Engineer: The target is a DUF2591 domain-containing protein from Pseudomonas, possibly just one domain of it, and the binder is a nanobody.

Target sequence: MMRYQTVELNDLEGWWLDYVIAGEVCEYGTNVSWRPGGYGADLTISVRKGPWKKFSPSTLWADAGPLIEEFRISLKHFDQGGWEASLESGESFTHHFPLIAAMKVLAMSKDKDGFQIQMYS

Starting nanobody: QVQLVESGGGLVQAGGSLRLSCAASGFDIKYRLMAWYRQAPGKEREWVAAIEGDGSTTKYADSVKGRFTISRDNAKNTVYLQMNSLKPEDTAVYYCYVYVGGDYWGQGTQVTVSA

Predicted structure:
């Protein structure tokens, strides 16, 4: 039996944010898996039965870059070391880390009251 | 449009407490990094505390760690600064700050700590 926890946008941290991006934003046919790792969990994805690879767009530019390009995410640094991420559709989010801002604004664009995270494993 | 209105400042004796409020309008604070700054006479404005847009992380200047607490109430669209164990060195005008397509500052609220 699958068990899910509903998590609001602001409570998406670490691999939970990456999990939501994999499930809600990445292309159809993306499978996601996670297992315990360092602090939290290691998330991997497989696209259309391809090889499994690590996926951490909230911390790794190599993973975030294609999403930033596809969704045309604007990033603006402002004083005090903050970053604003924004979409052409008008949503925006600010954070001290630019990739977290970017992935948060993508999750926000799904306009959900909460996101389901598989908690069983 | 975007507005920030601070309140709660005043005169207090050293060792006392004050709670500052920053009422925001024109945007939703739960999606924004919010911060407090202060400026004493003759000094540059300095950062005091910040709270991330997701509310999970707070940061403090070394001079106020352990004494000040930043928090927020999303339902009231308001950010707070609880100031405990106040010192004369905390005397300043305190400003609320947000970035929403640009920098926005409140008008400030005076905090005066007497010896």
């Amino acid at each position: 039996m699958m068990r899910y926890q509903t998590v609001e946008l602001n409570d998406l941290e670490g691999w939970w944010l990456d999990y939501v991006i994999a499930g809600e934003v990445c292309e159809y046919g993306t499978n996601v898996s996670w297992r315990p790792g360092g602090y939290g969990a290691d998330l991997t994805i497989s696209v259309r039965k391809g090889p499994w690879k690590k996926f951490s767009p909230s911390t790794l530019w190599a993973d975030a870059g294609p999403l930033i390009e596809e969704f045309r995410i604007s990033l603006k640094h402002f004083d005090q070391g903050g970053w604003e991420a924004s979409l052409e559709s008008g949503e925006s989010f600010t954070h001290h880390f630019p990739l977290i801002a970017a992935m948060k604004v993508l999750a926000m664009s799904k306009d959900k009251d909460g996101f389901q995270i598989q908690m069983y494993s | 449009q975007v507005q920030l209105v601070e309140s709660g400042g005043g005169l207090v004796q050293a060792g006392g407490s004050l709670r500052l409020s920053c009422a925001a309008s024109g945007f939703d604070i739960k999606y924004r990094l919010m911060a407090w700054y202060r400026q004493a006479p003759g000094k540059e404005r300095e950062w005091v505390a910040a709270i991330e847009g997701d509310g999970s992380t707070t940061k403090y200047a070394d001079s106020v760690k352990g004494r000040f607490t930043i928090s927020r109430d999303n339902a009231k669209n308001t950010v707070y600064l609880q100031m405990n164990s106040l010192k004369p060195e905390d005397t300043a005008v305190y400003y609320c700050y947000v970035y929403v397509g640009g920098d926005y500052w409140g008008q400030g609220t005076q905090v005066t700590v007497s010896a």

Where is the site?

Analyst: It spans the target's strand residues Lys76, Phe78, Glu84 and Ser92 to His95, loop residues such as Gln80 and His96, and helical Leu9, Asn10 and Met108. Numbering runs sequentially along each chain, without an antibody scheme. All structures here are computed, as is every verdict on whether a mutation strengthens, weakens or maintains binding.

Engineer: What does R32H do in the nanobody's CDR1?

Analyst: The predicted effect is neutral, so the starting design remains the current lead. Arg32 forms a salt bridge with the target's Glu84 and a hydrogen bond to Ser92. The shorter, mostly uncharged histidine only rests against Ser92, and the binder's Leu33 loses contact with the target's His96. The contacts don't explain why these losses are tolerated.

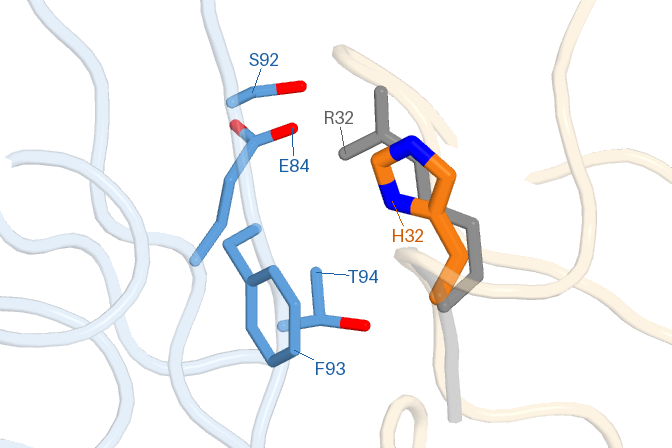
R32H near target Glu84 and Ser92, with the old side chain gray, the new one orange and the target's residues blue. In every panel, a dashed line is a polar contact in that particular model; a bond that most other predictions lack is treated as absent in the text.

Engineer: And D54S, in CDR2?

Analyst: Its predicted effect is positive, and this variant becomes the current lead. Asp54 lies against the target's Asn10 and pairs with Lys104, whereas serine just grazes Asn10 and Glu13. Giving up a salt bridge may pay because it also removes a negative charge near the acidic Glu13.

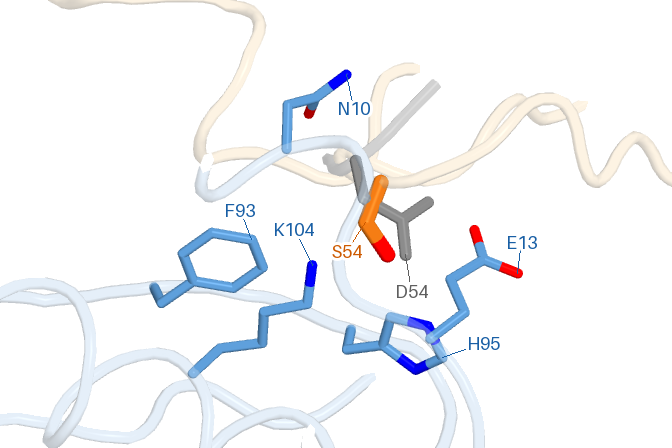
D54S beside target Asn10, Glu13 and Lys104.

Engineer: What about Y31L in CDR1?

Analyst: The predicted effect is strongly negative. Tyr31 nestles against the target's Leu9, Phe93 and Met108, while its backbone hydrogen-bonds to that of Thr94. With leucine, the nanobody cannot be placed reliably on the target. A branched aliphatic group may be a poor substitute for a flat ring on this hydrophobic patch.

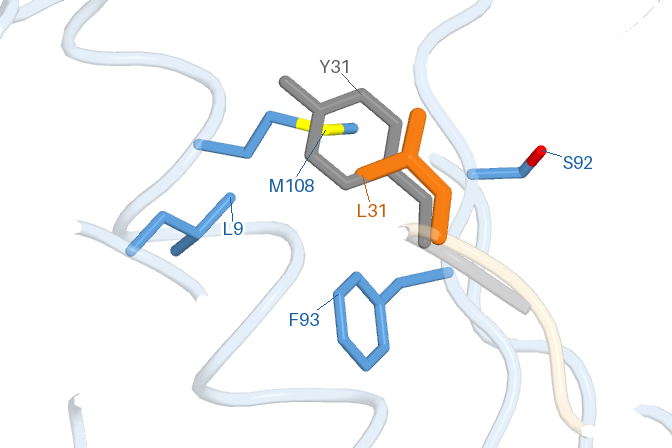
Y31L with target Leu9, Phe93 and Met108.

Engineer: How does L33I fare, in the same loop?

Analyst: It has a positive predicted effect and joins D54S in the current lead. Like leucine, isoleucine touches the target's His95 and His96 and makes a backbone hydrogen bond to Thr94, but it also presses against Thr94. Branching close to the backbone probably suits this strand. Elsewhere, the binder's Trp47 replaces Tyr97 against the target's Gln80, and Ser54 settles against Asn10.

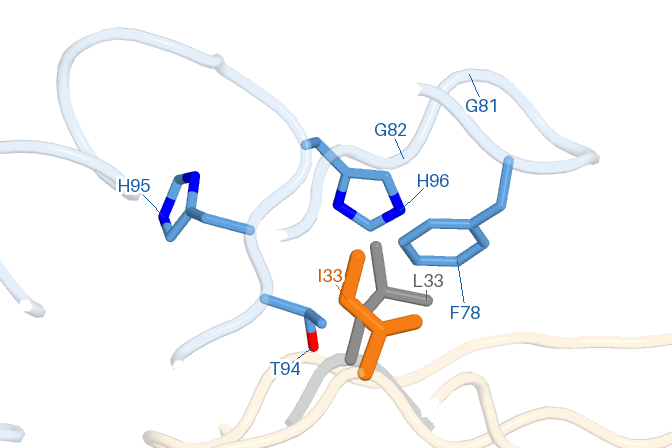
L33I alongside target Thr94, His95 and His96.

Engineer: What happens with K59T in CDR2?

Analyst: Predicted binding is essentially unchanged, and the current lead stays. Lys59 leans on the target's His96, while the shorter threonine finds no lasting partner. Other contacts shift: the binder's Glu52 loses a hydrogen bond to His95, but Ser54 gains one to the target's Lys104 and Gly55 one to the Asn10 backbone. These changes may roughly cancel.

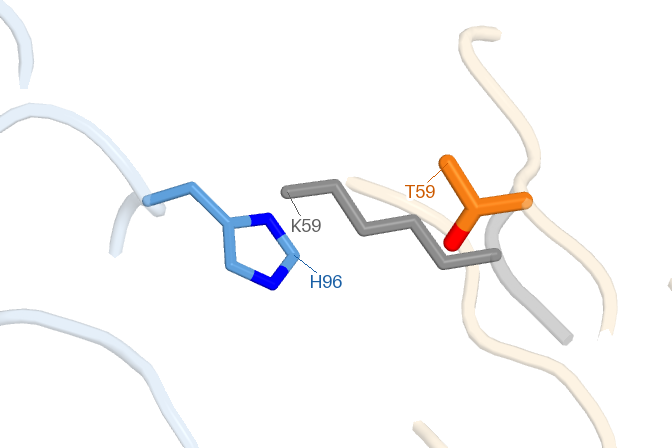
K59T near target His96.

Engineer: What if R32H is made in the current lead, with Ser54 and Ile33 present?

Analyst: This time the predicted effect is negative. Arg32 here hydrogen-bonds to both the side chain and backbone of the target's Ser92, besides pairing with Glu84. Histidine keeps only the nonpolar contact with Ser92. Arginine's fuller network may explain the difference, and a mutation tolerated in one background can evidently cost something in another.

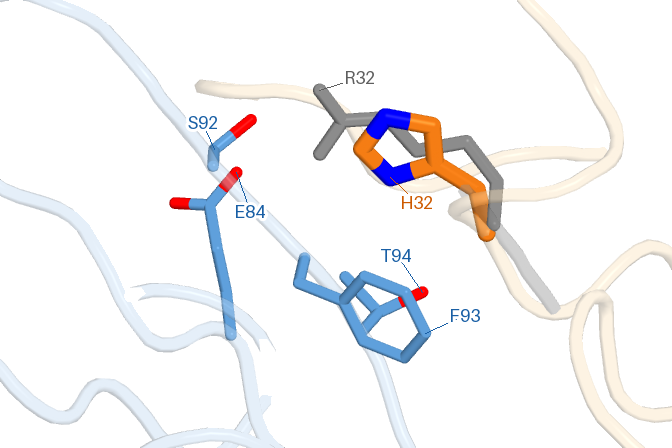
R32H with target Glu84, Ser92 and Thr94.

Engineer: What comes of K30T in CDR1?

Analyst: A large negative effect is predicted. Lys30 hydrogen-bonds through its backbone to the target's Asn10, and the threonine variant has no dependable bound arrangement. Threonine has the same backbone groups, so that contact doesn't explain the result. Its branching might disturb the loop's shape.

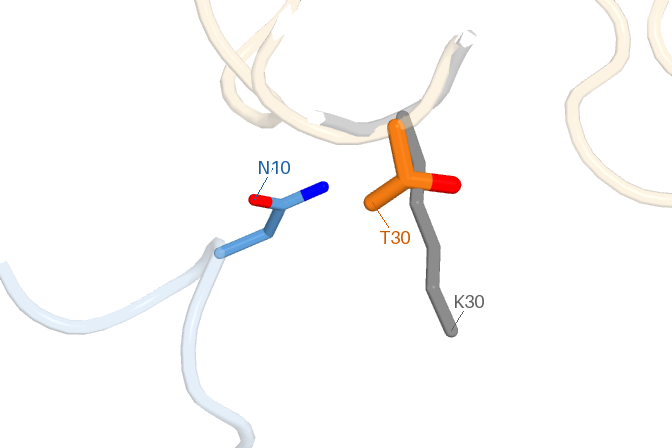
K30T, laid onto the earlier design's pose, near target Asn10.

Engineer: And E52Y in CDR2?

Analyst: That comes out negative in the prediction. Glu52 both touches and hydrogen-bonds to the target's His95 and His96. Tyrosine still touches them but loses the hydrogen bonds, and the binder's Lys59 slips off His96. The histidine pair seems to prefer a carboxylate partner to an aromatic ring.

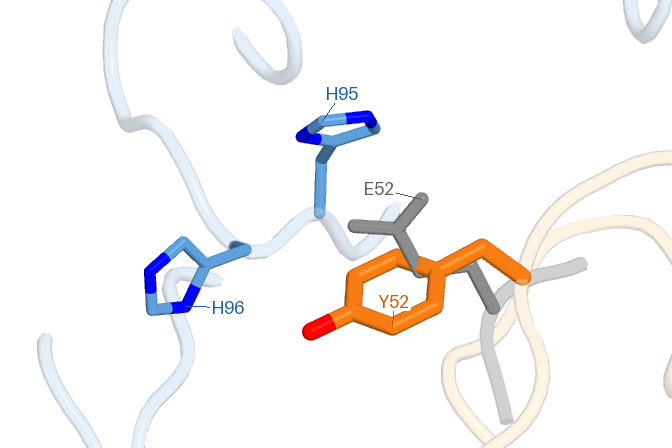
E52Y against target His95 and His96.

Engineer: What does S54G do in that loop?

Analyst: The predicted effect is neutral, so serine stays. Ser54 rests against the target's Asn10, whereas glycine makes a backbone hydrogen bond to Lys104. The binder's Arg32 loses its salt bridge to Glu84, while framework Tyr37 gains a hydrogen bond to the target's Gln80. Serine's hydroxyl appears dispensable, consistent with D54S helping mainly by removing aspartate.

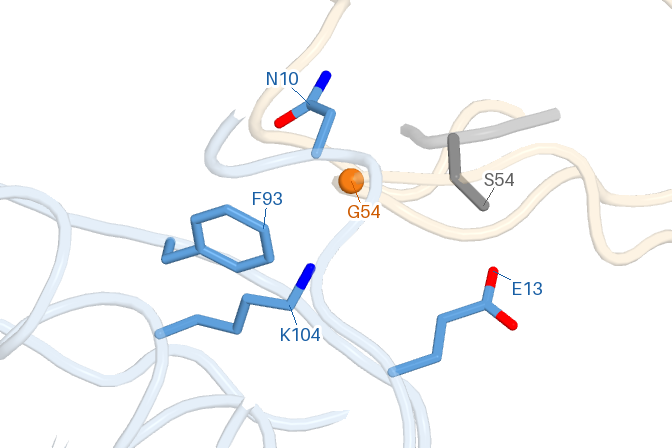
S54G near target Asn10, Glu13 and Lys104.

Engineer: How about K59Q, also in CDR2?

Analyst: Here the predicted effect is negative. Glutamine lies against the target's His96 just as lysine does, and the binder's Tyr37 gains contact with Gln80, so the contacts offer no explanation. Lost charge alone is unconvincing, since uncharged threonine is tolerated.

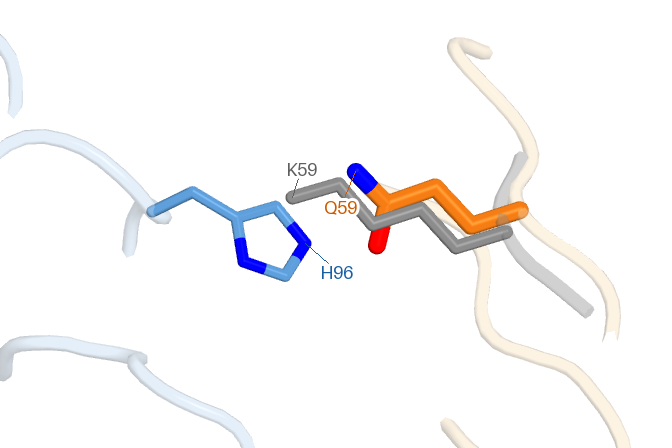
K59Q beside target His96.

Engineer: Back in CDR1, what about Y31I?

Analyst: The effect on predicted binding is sharply negative. Where tyrosine covers the target's Leu9, Phe93 and Met108, isoleucine leaves the complex without a trustworthy structure. Taken with leucine, this suggests that hydrophobicity alone is not enough here.

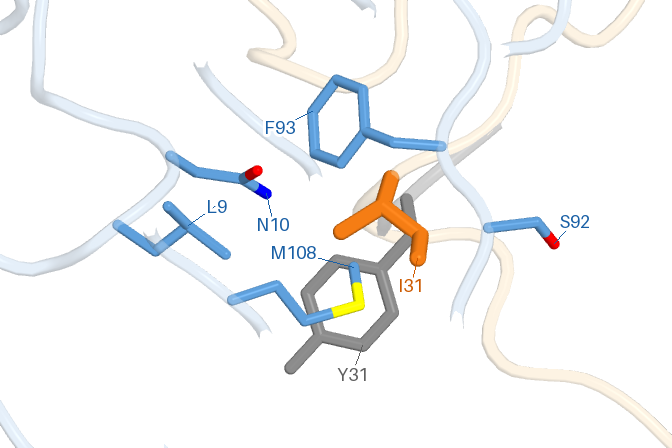
Y31I, laid onto the earlier design's pose, with target Leu9, Phe93 and Met108.

Engineer: And Y31N?

Analyst: Its predicted effect is negative, though less so than with leucine or isoleucine. Asparagine keeps tyrosine's backbone hydrogen bond to the target's Thr94 and its contacts with Phe93 and Met108, but no longer reaches Leu9. The flat amide may partly mimic the ring, which would make shape and reach the important properties.

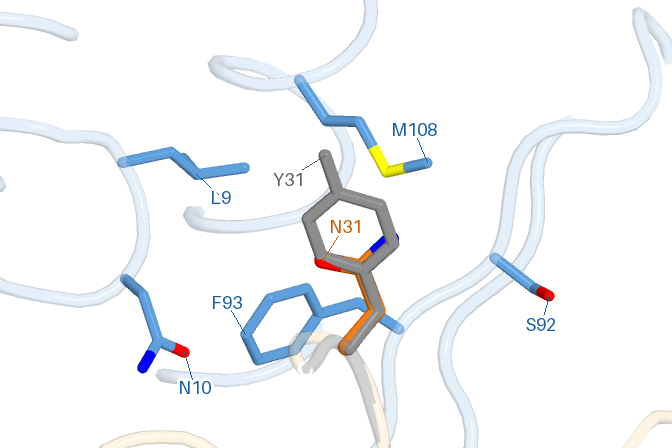
Y31N with target Leu9, Phe93 and Met108.

Engineer: What does I33N do, further along CDR1?

Analyst: The prediction shows a large negative effect. Ile33 fits against the target's Thr94, His95 and His96, and with asparagine no reliable binding mode emerges. Burying an amide there probably costs it its water partners without adequate replacements.

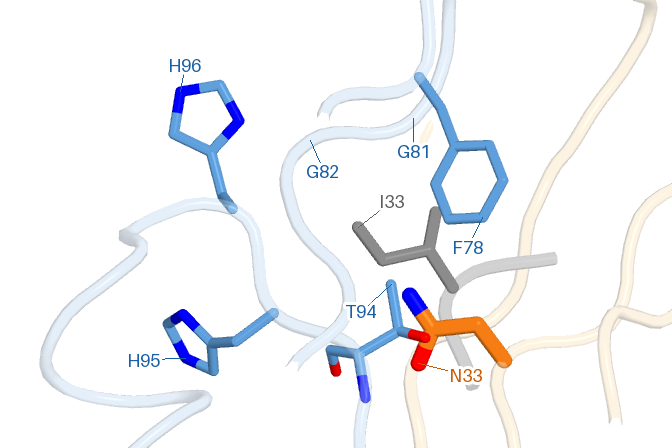
I33N near target Thr94, His95 and His96.

Engineer: And G53A in CDR2?

Analyst: The predicted effect is positive, and the current lead now carries it with D54S and L33I. Gly53 makes a backbone hydrogen bond to the target's Asn10, while alanine instead sets its methyl group against Phe93. That nonpolar contact, perhaps with a stiffer loop, seems to outweigh losing this bond and the one from the binder's Glu52 to His95.

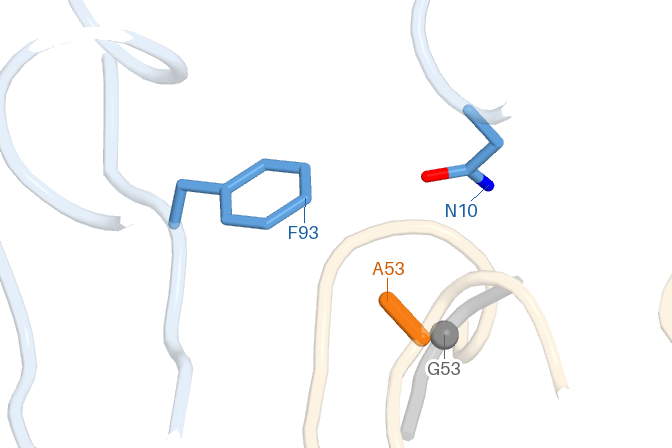
G53A beside target Asn10 and Phe93.

Engineer: Next door, how does S54Q fare?

Analyst: A negative effect is predicted. In the current lead, Ser54 touches the target's Asn10 and hydrogen-bonds to Glu13. Glutamine reaches Asn10, Glu13, His95 and Lys104, hydrogen-bonding to the last. However, the binder's Ser56 loses its bond to Glu13, and Arg32 its bond to the Ser92 backbone. The longer side chain may push its neighbors out of place despite touching more of the target.

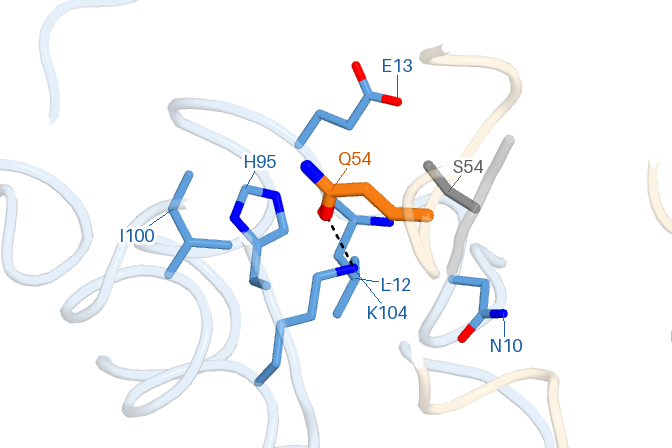
S54Q among target Asn10, Glu13, His95 and Lys104.

Engineer: What about Y97M in CDR3?

Analyst: For this one the predicted effect is strongly negative. Tyr97 lies against the target's Phe78, whereas methionine holds no stable contact with the target. A flexible chain apparently cannot replace that ring-to-ring fit.

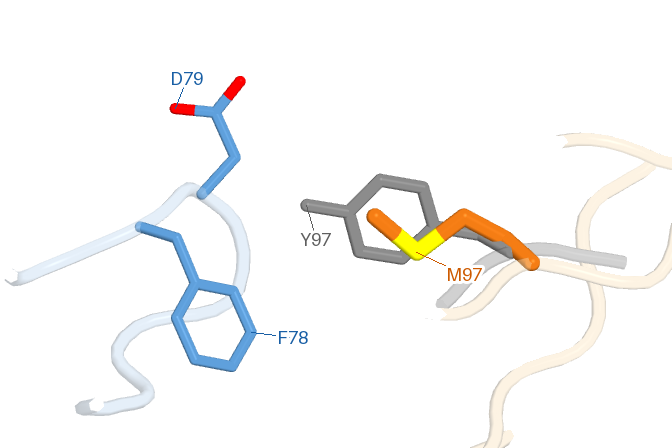
Y97M near target Phe78 and Asp79.

Engineer: And I33Y in CDR1?

Analyst: It has a large negative predicted effect. Tyrosine keeps isoleucine's contact and backbone hydrogen bond with the target's Thr94, but trades His95 and His96 for Phe78 and a hydrogen bond to the Gln80 backbone. The binder's Trp47 and Lys59 also lose hold of Gln80 and His96, respectively. The ring is probably too bulky for the space isoleucine fills.

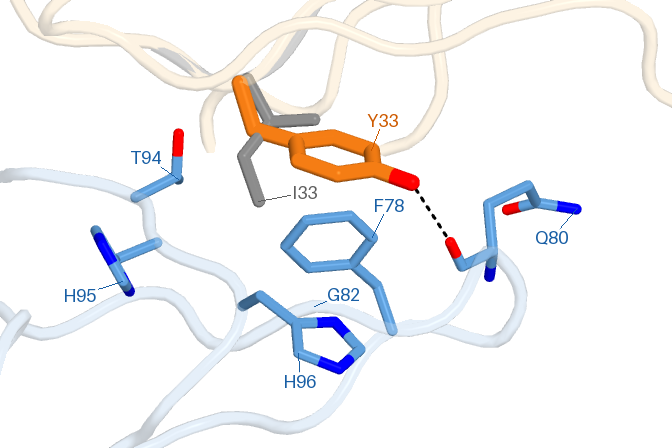
I33Y with target Phe78, Gln80, Thr94, His95 and His96.

Engineer: Which design is best overall?

Analyst: The one combining L33I, G53A and D54S. Its predicted binding is far better than that of the starting nanobody, though confidence in the modelled interface is only moderate.

Final nanobody: QVQLVESGGGLVQAGGSLRLSCAASGFDIKYRIMAWYRQAPGKEREWVAAIEASGSTTKYADSVKGRFTISRDNAKNTVYLQMNSLKPEDTAVYYCYVYVGGDYWGQGTQVTVSA

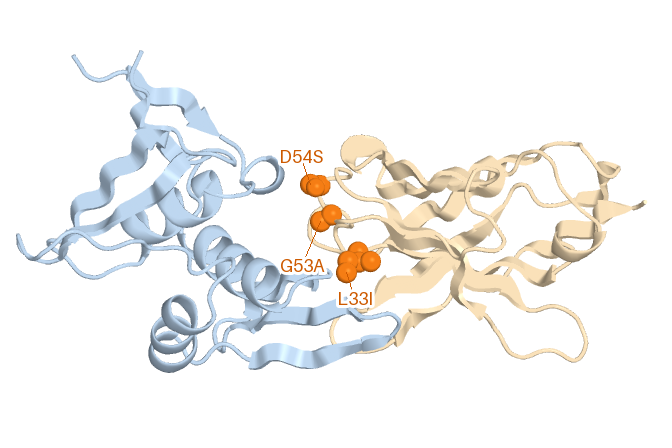
The whole final complex, with the target pale blue, the binder pale orange and the side chains that differ from the start as orange spheres.

Engineer: So what does this target want from a binder?

Analyst: The predictions favor a CDR1 that hydrogen-bonds to the target's Thr94 through backbone atoms. The binder's Tyr31 supplies a flat ring for the Leu9, Phe93 and Met108 patch, and Ile33 a compact, branched, nonpolar side chain beside His95 and His96. Arg32 is preferred opposite Glu84 and Ser92, and Lys30 is worth keeping, though the reason is unclear.

In CDR2, they favor Glu52 facing the target's histidines, alanine at 53 against Phe93, and a small, uncharged serine or glycine at 54. Position 59 accepts lysine or threonine. In CDR3, the aromatic Tyr97 suits the target's Phe78.

They argue against replacing the tyrosines at 31 and 97, and against polar or bulky residues at 33, threonine at 30, tyrosine at 52, aspartate or glutamine at 54, and glutamine at 59. Here, small adjustments of fit do more for predicted binding than larger side chains that reach for new partners.